# Reading a nanobody interface with a MoaF-like protein

Target, a MoaF-like domain-containing protein from Bacillales: MHHPNFQNVQYSHRLPLYAGKTFRYDYDDGNVFIIHFFDATHRHDEGIAGPHKGFHGYYTFNYVEIAPRVYFMYWLEEVYTVSQVADFNRMLVYTHYTYDAQGVRRSLFHSGIITEL

Starting nanobody: EVQLVESGGGLVQPGGSLTLSCAASGFTFSSYDMAWYRQAPGKKRELVAYITKDGDARYMKSVKGRFTISRDNAKNSVYLQMNSLRAEDTAVYYCAAHSKREGISYWGQGTLVTVSS

The two are predicted to dock like this:
Amino acid sequence: MHHPNFQNVQYSHRLPLYAGKTFRYDYDDGNVFIIHFFDATHRHDEGIAGPHKGFHGYYTFNYVEIAPRVYFMYWLEEVYTVSQVADFNRMLVYTHYTYDAQGVRRSLFHSGIITEL
Amino acid sequence: EVQLVESGGGLVQPGGSLTLSCAASGFTFSSYDMAWYRQAPGKKRELVAYITKDGDARYMKSVKGRFTISRDNAKNSVYLQMNSLRAEDTAVYYCAAHSKREGISYWGQGTLVTVSS
């Protein structure tokens, strides 16, 4: 008995529901992104409105399906550590960033709505 | 001066093939992710295929299995082999270079691909 409950969770033997699909994230701070998931762990993010308009990022990310159709996703960017929850039942996204600025750890949070494209 | 110069576009029948090339200069090519985008008349520009600086290739669902992106860092070039072409592939195809570290994107001028009987 050395398998705690978290170790009993296996990642799906099938692809997550978002794999191969494209979504629009409209955040409460005016940022709008187009997110394409190539597969379970690779995505392309494009900023189309707000402060990040014109942004293009490609990421290898980690995920855990923490409830049916609810995914905790996390990855590293050059400056930011990103943690994100995508809830495909409620079509809501919650994103937390951390970064260092001038020796001080900072954090930023925003949330938004998801639309499947 | 940074330049991305696309070539290889033209008129082709449905089911045919084309190879697009993009020659890059003026930046450290091996440090950039590369991508092909396309813009059909009256539509927004869309991602087609993406290749990381490390050579990992990803494809939008509409082209997966038909198109192949590749890069040759020794020649500062990226390619798009397009097979089994369809009328909906008709567009101006753009080569792009993306650096997440610098937040910089460079774009070519585009090459027209027309798929028509």

The site lies mostly on the target's strands and is rich in rings: H36, H42, H44, F55, H56 and Y58, with glycines such as G54 and G57 among them. Target loops add F38, D39, H52 and E78. The starting binder meets this surface with Y50, T52 and R58 of CDR2, H98 and R101 of CDR3, and framework residues Y37, L47, M60 and W107. Numbering is sequential along each chain and follows no antibody scheme.

All structures and binding effects here come from calculation, and none has been measured. Each round makes replacements in the working design, the best so far, beginning with the starting nanobody.

## Round 1

What does R58Y + K100Y, spanning CDR2 and CDR3, do to the binder?

Result: Predicted affinity falls sharply. Binder R58 lies against target F38, H42 and Y58 and hydrogen-bonds to H42 and Y58, while K100 only grazes target Y58. The variant has no reliable pose, and this pair alone cannot show which replacement is responsible.

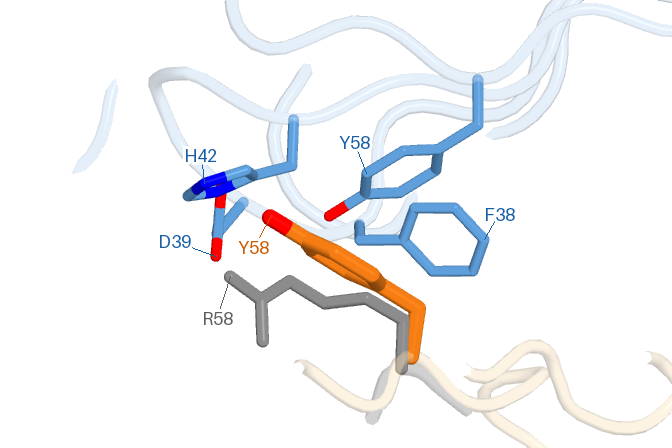
R58Y laid onto the earlier pose near target F38, H42 and Y58, with the old side chain gray, the new one orange and target residues blue. In every panel, a dashed line is a polar contact in that particular model; the text follows the consensus of the predictions, so the two can differ.

## Round 2

How does R58Y fare alone?

Result: It ranks far worse, again without a dependable pose, so this replacement is enough to cause a large loss. A rigid tyrosine probably cannot match the way arginine stretches along the target's rings while donating hydrogen bonds. The starting nanobody remains the working design.

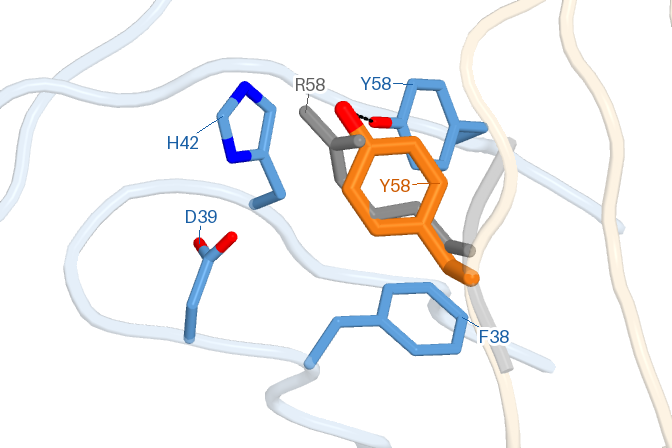
R58Y beside target F38, D39, H42 and Y58.

## Round 3

What follows from H98Q + K100S in CDR3?

Result: Computed binding goes up, and both replacements enter the working design. Q98 keeps the histidine's contact with target H56 and adds a hydrogen bond to target H44. Where lysine hardly reached the target, S100 rests on target G57 and hydrogen-bonds to the backbone of target Y58. A small polar residue may suit this accessible backbone, though neither replacement is isolated.

Elsewhere, binder R101 gains a salt bridge to target E78 and binder L47 reaches target H36, while binder Y37 and W107 let go of target H56.

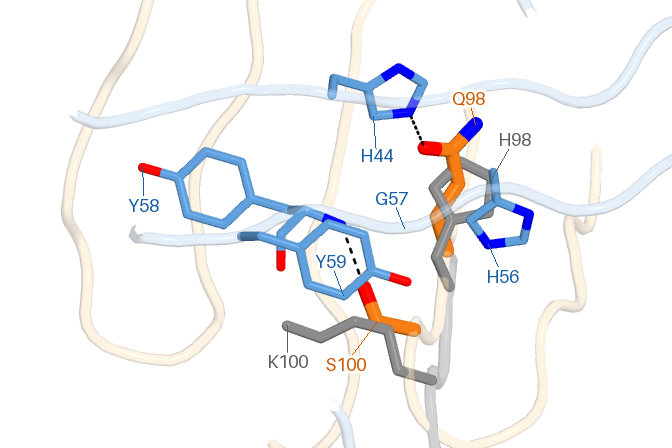
H98Q + K100S with target H44, H56, G57 and Y58.

## Round 4

How does the calculation treat S100K + G103R, which adds positive charge to CDR3?

Result: The pair is disfavored. G103 only skimmed target G54, F55 and H56, whereas R103 leans on F55 and forms a salt bridge with target E77. K100, however, gives up the serine's contacts and finds no lasting partner. The pose shifts: binder Y37 and W107 return to target H56, Y37 takes over from Q98 in bonding to target H44, and binder L47 leaves target H36. The new salt bridge apparently does not offset the losses.

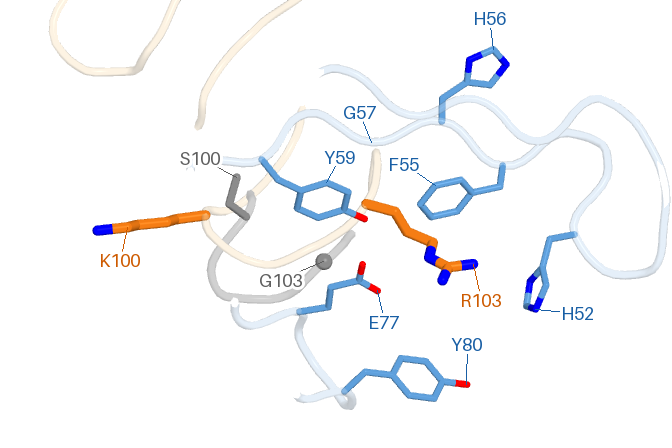
S100K + G103R near target F55, G57 and E77, with the old binder laid onto the new pose.

## Round 5

Which way does Q98H + S100R move computed binding?

Result: It goes steeply down. H98 still touches target H56 but lacks the glutamine's bond to target H44. R100 preserves the serine's contacts and also lies against target Y58. Binder Y37 regains its bond to target H56, while binder R101 loses its salt bridge to target E78. The lost polar contacts may contribute, but they do not clearly explain so large a drop.

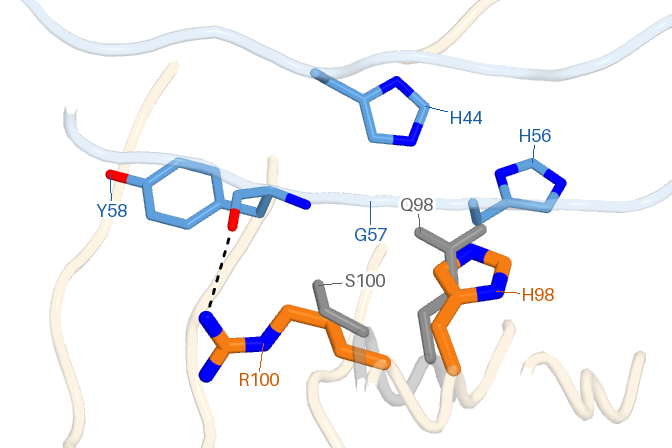
Q98H + S100R among target H44, H56, G57 and Y58.

## Round 6

What happens with Y50I + S105L, in CDR2 and CDR3 respectively?

Result: The variant ranks far worse and cannot be placed reliably. Binder Y50 sits against target H44 and Y58, while S105 merely brushes target H56. Losing a broad aromatic face seems the likelier cause, although the leucine may contribute.

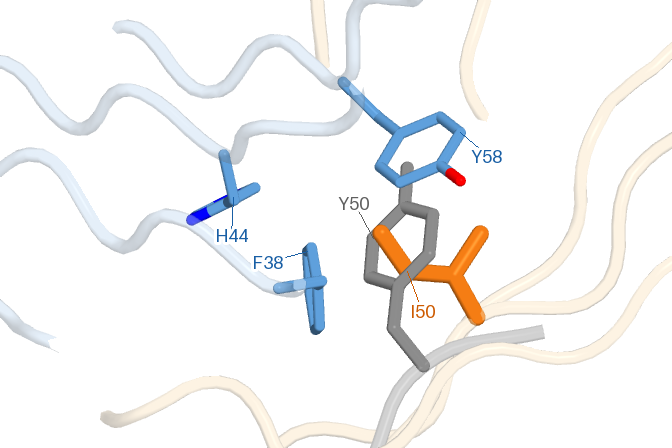
Y50I next to target F38, H44 and Y58.

## Round 7

How do the neighboring CDR2 replacements R58Y + Y59I fare?

Result: They are computed to be strongly unfavorable, and no trustworthy pose emerges. Binder Y59 has only a glancing contact with target F38. Given round 2, removing the arginine's bonds to target H42 and Y58 could suffice to explain the result.

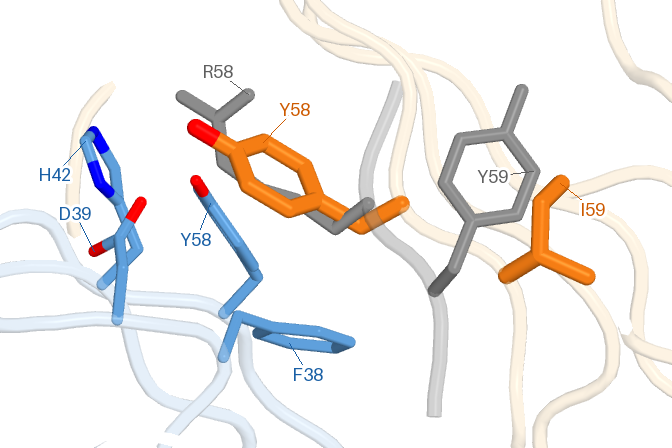
R58Y + Y59I near target F38, H42 and Y58.

## Round 8

What is the effect of enlarging two small residues with T52Y + G103S?

Result: Predicted affinity falls a long way. T52 in CDR2 nestles against target Y58, and G103 lies at the fringe of the interface. Tyrosine might crowd the threonine's space, or serine might restrict CDR3, but there is no credible pose to settle the matter.

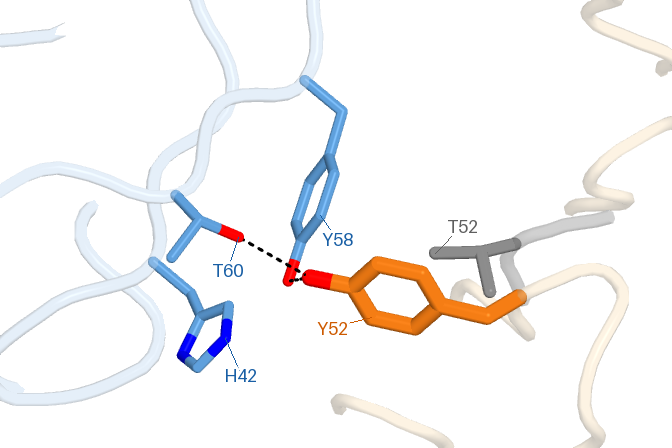
T52Y with target H42, Y58 and T60.

## Round 9

Where does R58N + Y59I rank?

Result: Far worse than the working design, with its placement unresolved. Asparagine can form hydrogen bonds but is probably too short to span target F38, H42 and Y58 as arginine does. The share due to Y59I is unknown.

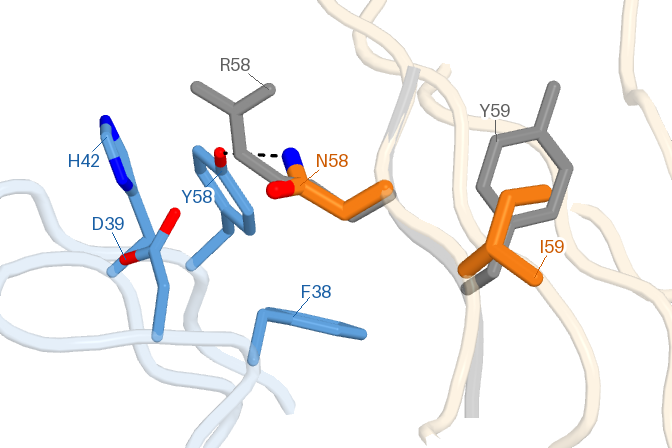
R58N + Y59I beside target F38, H42 and Y58.

## Round 10

What comes of T52R + S100K, which introduces two long cationic side chains?

Result: Computed binding goes down heavily, leaving no convincing pose. The pair replaces the compact threonine on target Y58 and the serine bonded to that residue's backbone. Extra bulk or charge on this strand may be poorly tolerated.

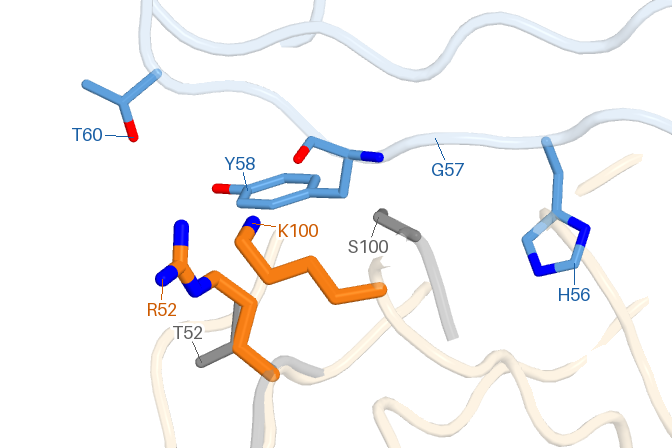
T52R + S100K laid onto the earlier pose, near target G57, Y58 and T60.

## Round 11

How does CDR3 respond to Q98H + G103R?

Result: Predicted affinity rises, and this variant becomes the working design. Unlike glycine, R103 extends along target F55 and hydrogen-bonds to target H52. H98 stays on target H56 and gives up the bond to target H44, while binder Y37 recovers its bond to H56 and binder S100 gains contact with F55.

Each replacement appeared earlier in a disfavored pair, beside a long cationic residue at position 100. This suggests that keeping S100 matters, though it does not show which replacement brings the gain.

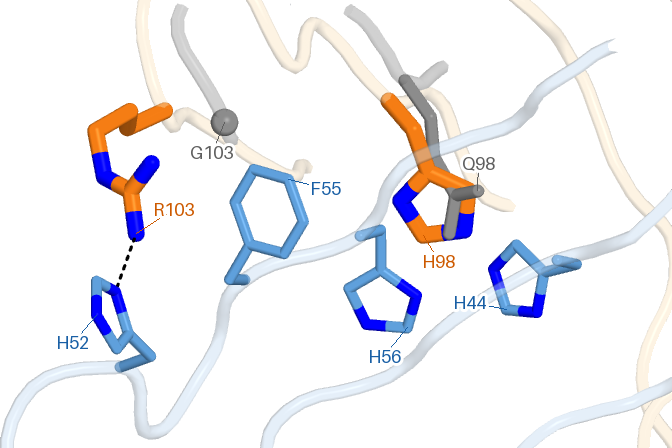
Q98H + G103R with target H44, H52, F55 and H56.

## Round 12

What does the calculation make of H98T + R101Y?

Result: It strongly disfavors the pair and finds no firm pose. Threonine has no ring to lay against target H56, and tyrosine lacks the charge with which R101 pairs with target E78. Either loss could matter.

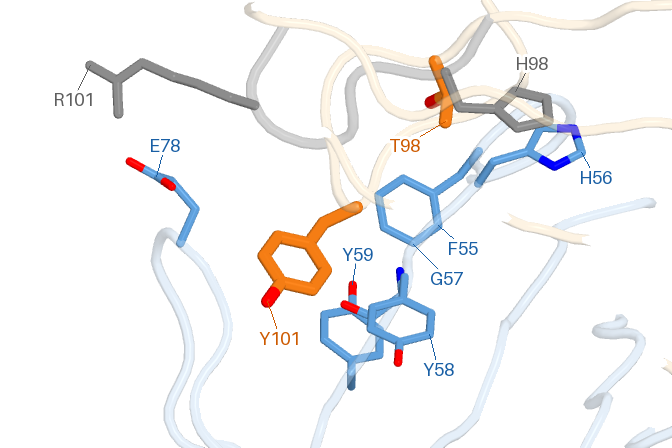
H98T + R101Y laid onto the earlier pose, near target F55, H56 and E78.

## Round 13

How does D33F + R58K, in CDR1 and CDR2, compare with the working design?

Result: It ranks far worse, and its position on the target is uncertain. Lysine keeps the charge but lacks the flat guanidinium group that probably helps R58 engage target H42 and Y58. D33F also puts a bulky ring where aspartate scarcely met target Y58, so the cause is not isolated.

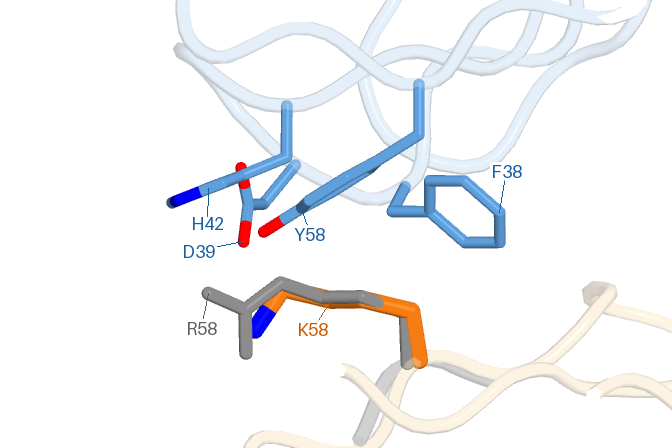
R58K near target F38, D39, H42 and Y58.

## Round 14

What happens when CDR2 carries Y50I + R58N?

Result: Predicted affinity falls steeply, with no usable pose. In the working design, binder Y50 covers target F38, H44 and Y58, and R58 shares F38 and Y58 with it. Shortening both likely strips much of the cover from these rings.

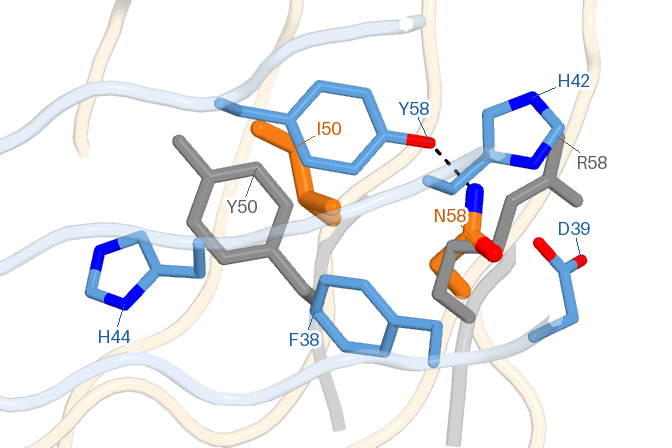
Y50I + R58N among target F38, H42, H44 and Y58.

## Round 15

What is computed for R58T + S100M?

Result: The pair is highly unfavorable. T58 retains the arginine's contacts except the hydrogen bond to target H42. M100 touches target F55, as serine did, and spreads onto target G57, Y58 and Y59. The missing bond or the methionine's bulk may be responsible, so wider contact need not mean better predicted binding.

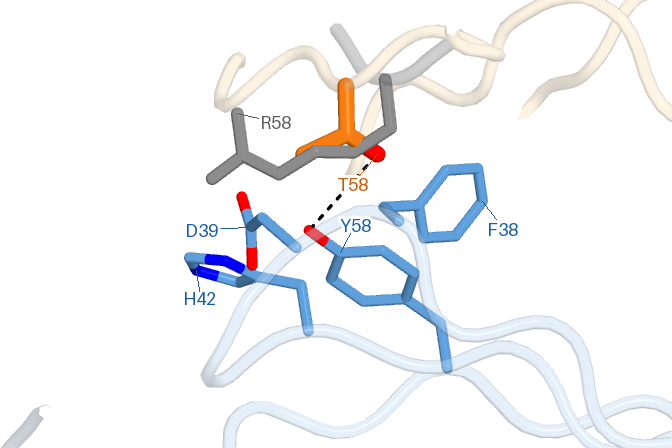
R58T beside target F38, H42 and Y58.

## Round 16

How does R58F + S100R, which moves an arginine from CDR2 to CDR3, turn out?

Result: Computed binding goes far down, and the complex cannot be modelled with confidence. Phenylalanine cannot supply the side-chain hydrogen bonds to target H42 and Y58, and arginine may fit poorly in the serine's place beside target F55.

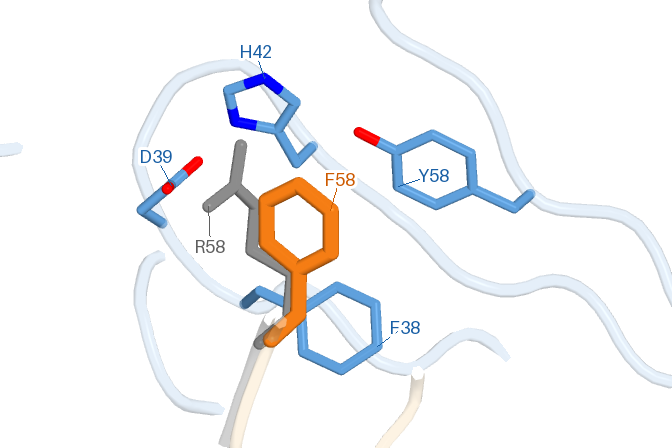
R58F with target F38, D39, H42 and Y58.

## Round 17

What does S100D + R103Y, which makes CDR3 more negative, do?

Result: It is strongly disfavored by the calculation and yields no reliable pose. Both original residues touch target F55, and R103 also bonds to target H52. Aspartate may be repelled by nearby target E77 and E78, and tyrosine may fail to reproduce the arginine's bond.

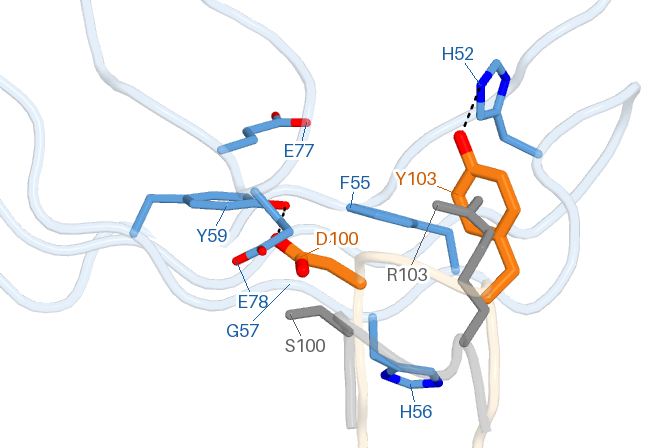
S100D + R103Y near target H52, F55, E77 and E78.

## Round 18

What follows from Y32F, the removal of a hydroxyl in CDR1?

Result: The variant ranks better and becomes the working design. Neither tyrosine nor phenylalanine holds a lasting contact with the target, so the contacts do not explain the gain.

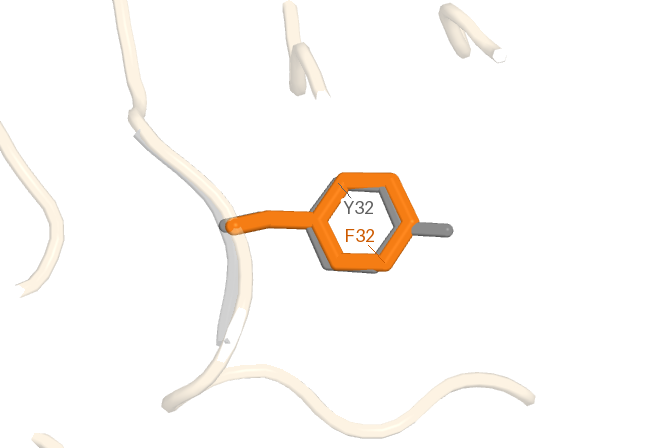
Y32F, with no target residue close enough to be drawn.

## Round 19

How does Y50L + S99Y, in CDR2 and CDR3, affect predicted affinity?

Result: It falls greatly, and no dependable pose is found. Leucine is hydrophobic but probably a poor substitute for a flat ring against target F38, H44 and Y58. Binder S99 has no stable target partner, yet a tyrosine there could disturb CDR3.

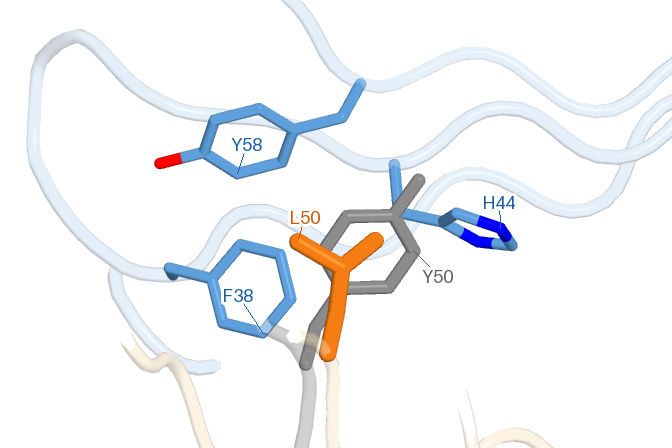
Y50L beside target F38, H44 and Y58.

## What the predictions favor

The best design overall is the one from round 18: EVQLVESGGGLVQPGGSLTLSCAASGFTFSSFDMAWYRQAPGKKRELVAYITKDGDARYMKSVKGRFTISRDNAKNSVYLQMNSLRAEDTAVYYCAAHSSRERISYWGQGTLVTVSS

It carries Y32F + K100S + G103R, with position 98 back at histidine. It ranks far better than the start, and its predicted interface is moderately confident.

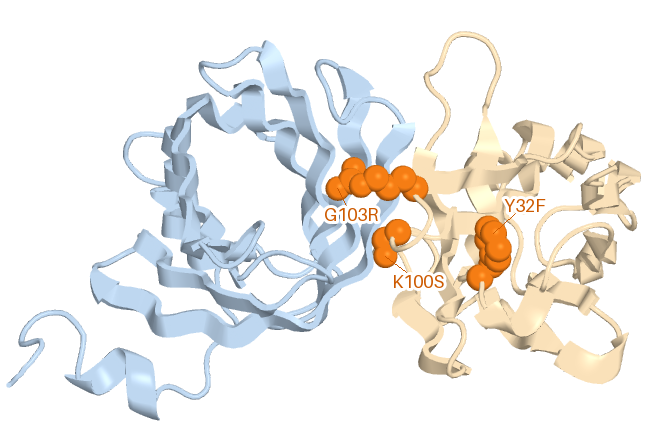
The whole final complex, with the target pale blue, the binder pale orange and side chains that differ from the start as orange spheres.

In CDR2, the predictions favor arginine at 58, lying across the target's rings and bonding to target H42 and Y58. They also favor tyrosine at 50 against target F38, H44 and Y58, and compact threonine at 52. Every variant altering these positions ranks far worse, although only R58Y is tested alone. In the framework, L47 and M60 cover target H36 and F38, and Y37 bonds to target H56.

In CDR3, the favored arrangement has histidine or glutamine at 98 against target H56, arginine at 101 beside target E78, and arginine at 103 reaching target H52 and F55. It keeps a small, neutral serine at 100, which in the final model touches target F55 and hydrogen-bonds to target E78. Away from the interface, phenylalanine is preferred to tyrosine at binder position 32.

On evidence drawn mostly from paired replacements, the predictions argue against replacing binder R58, trading the ring at 50 for an aliphatic chain, enlarging position 52, or putting a long or charged side chain at 100.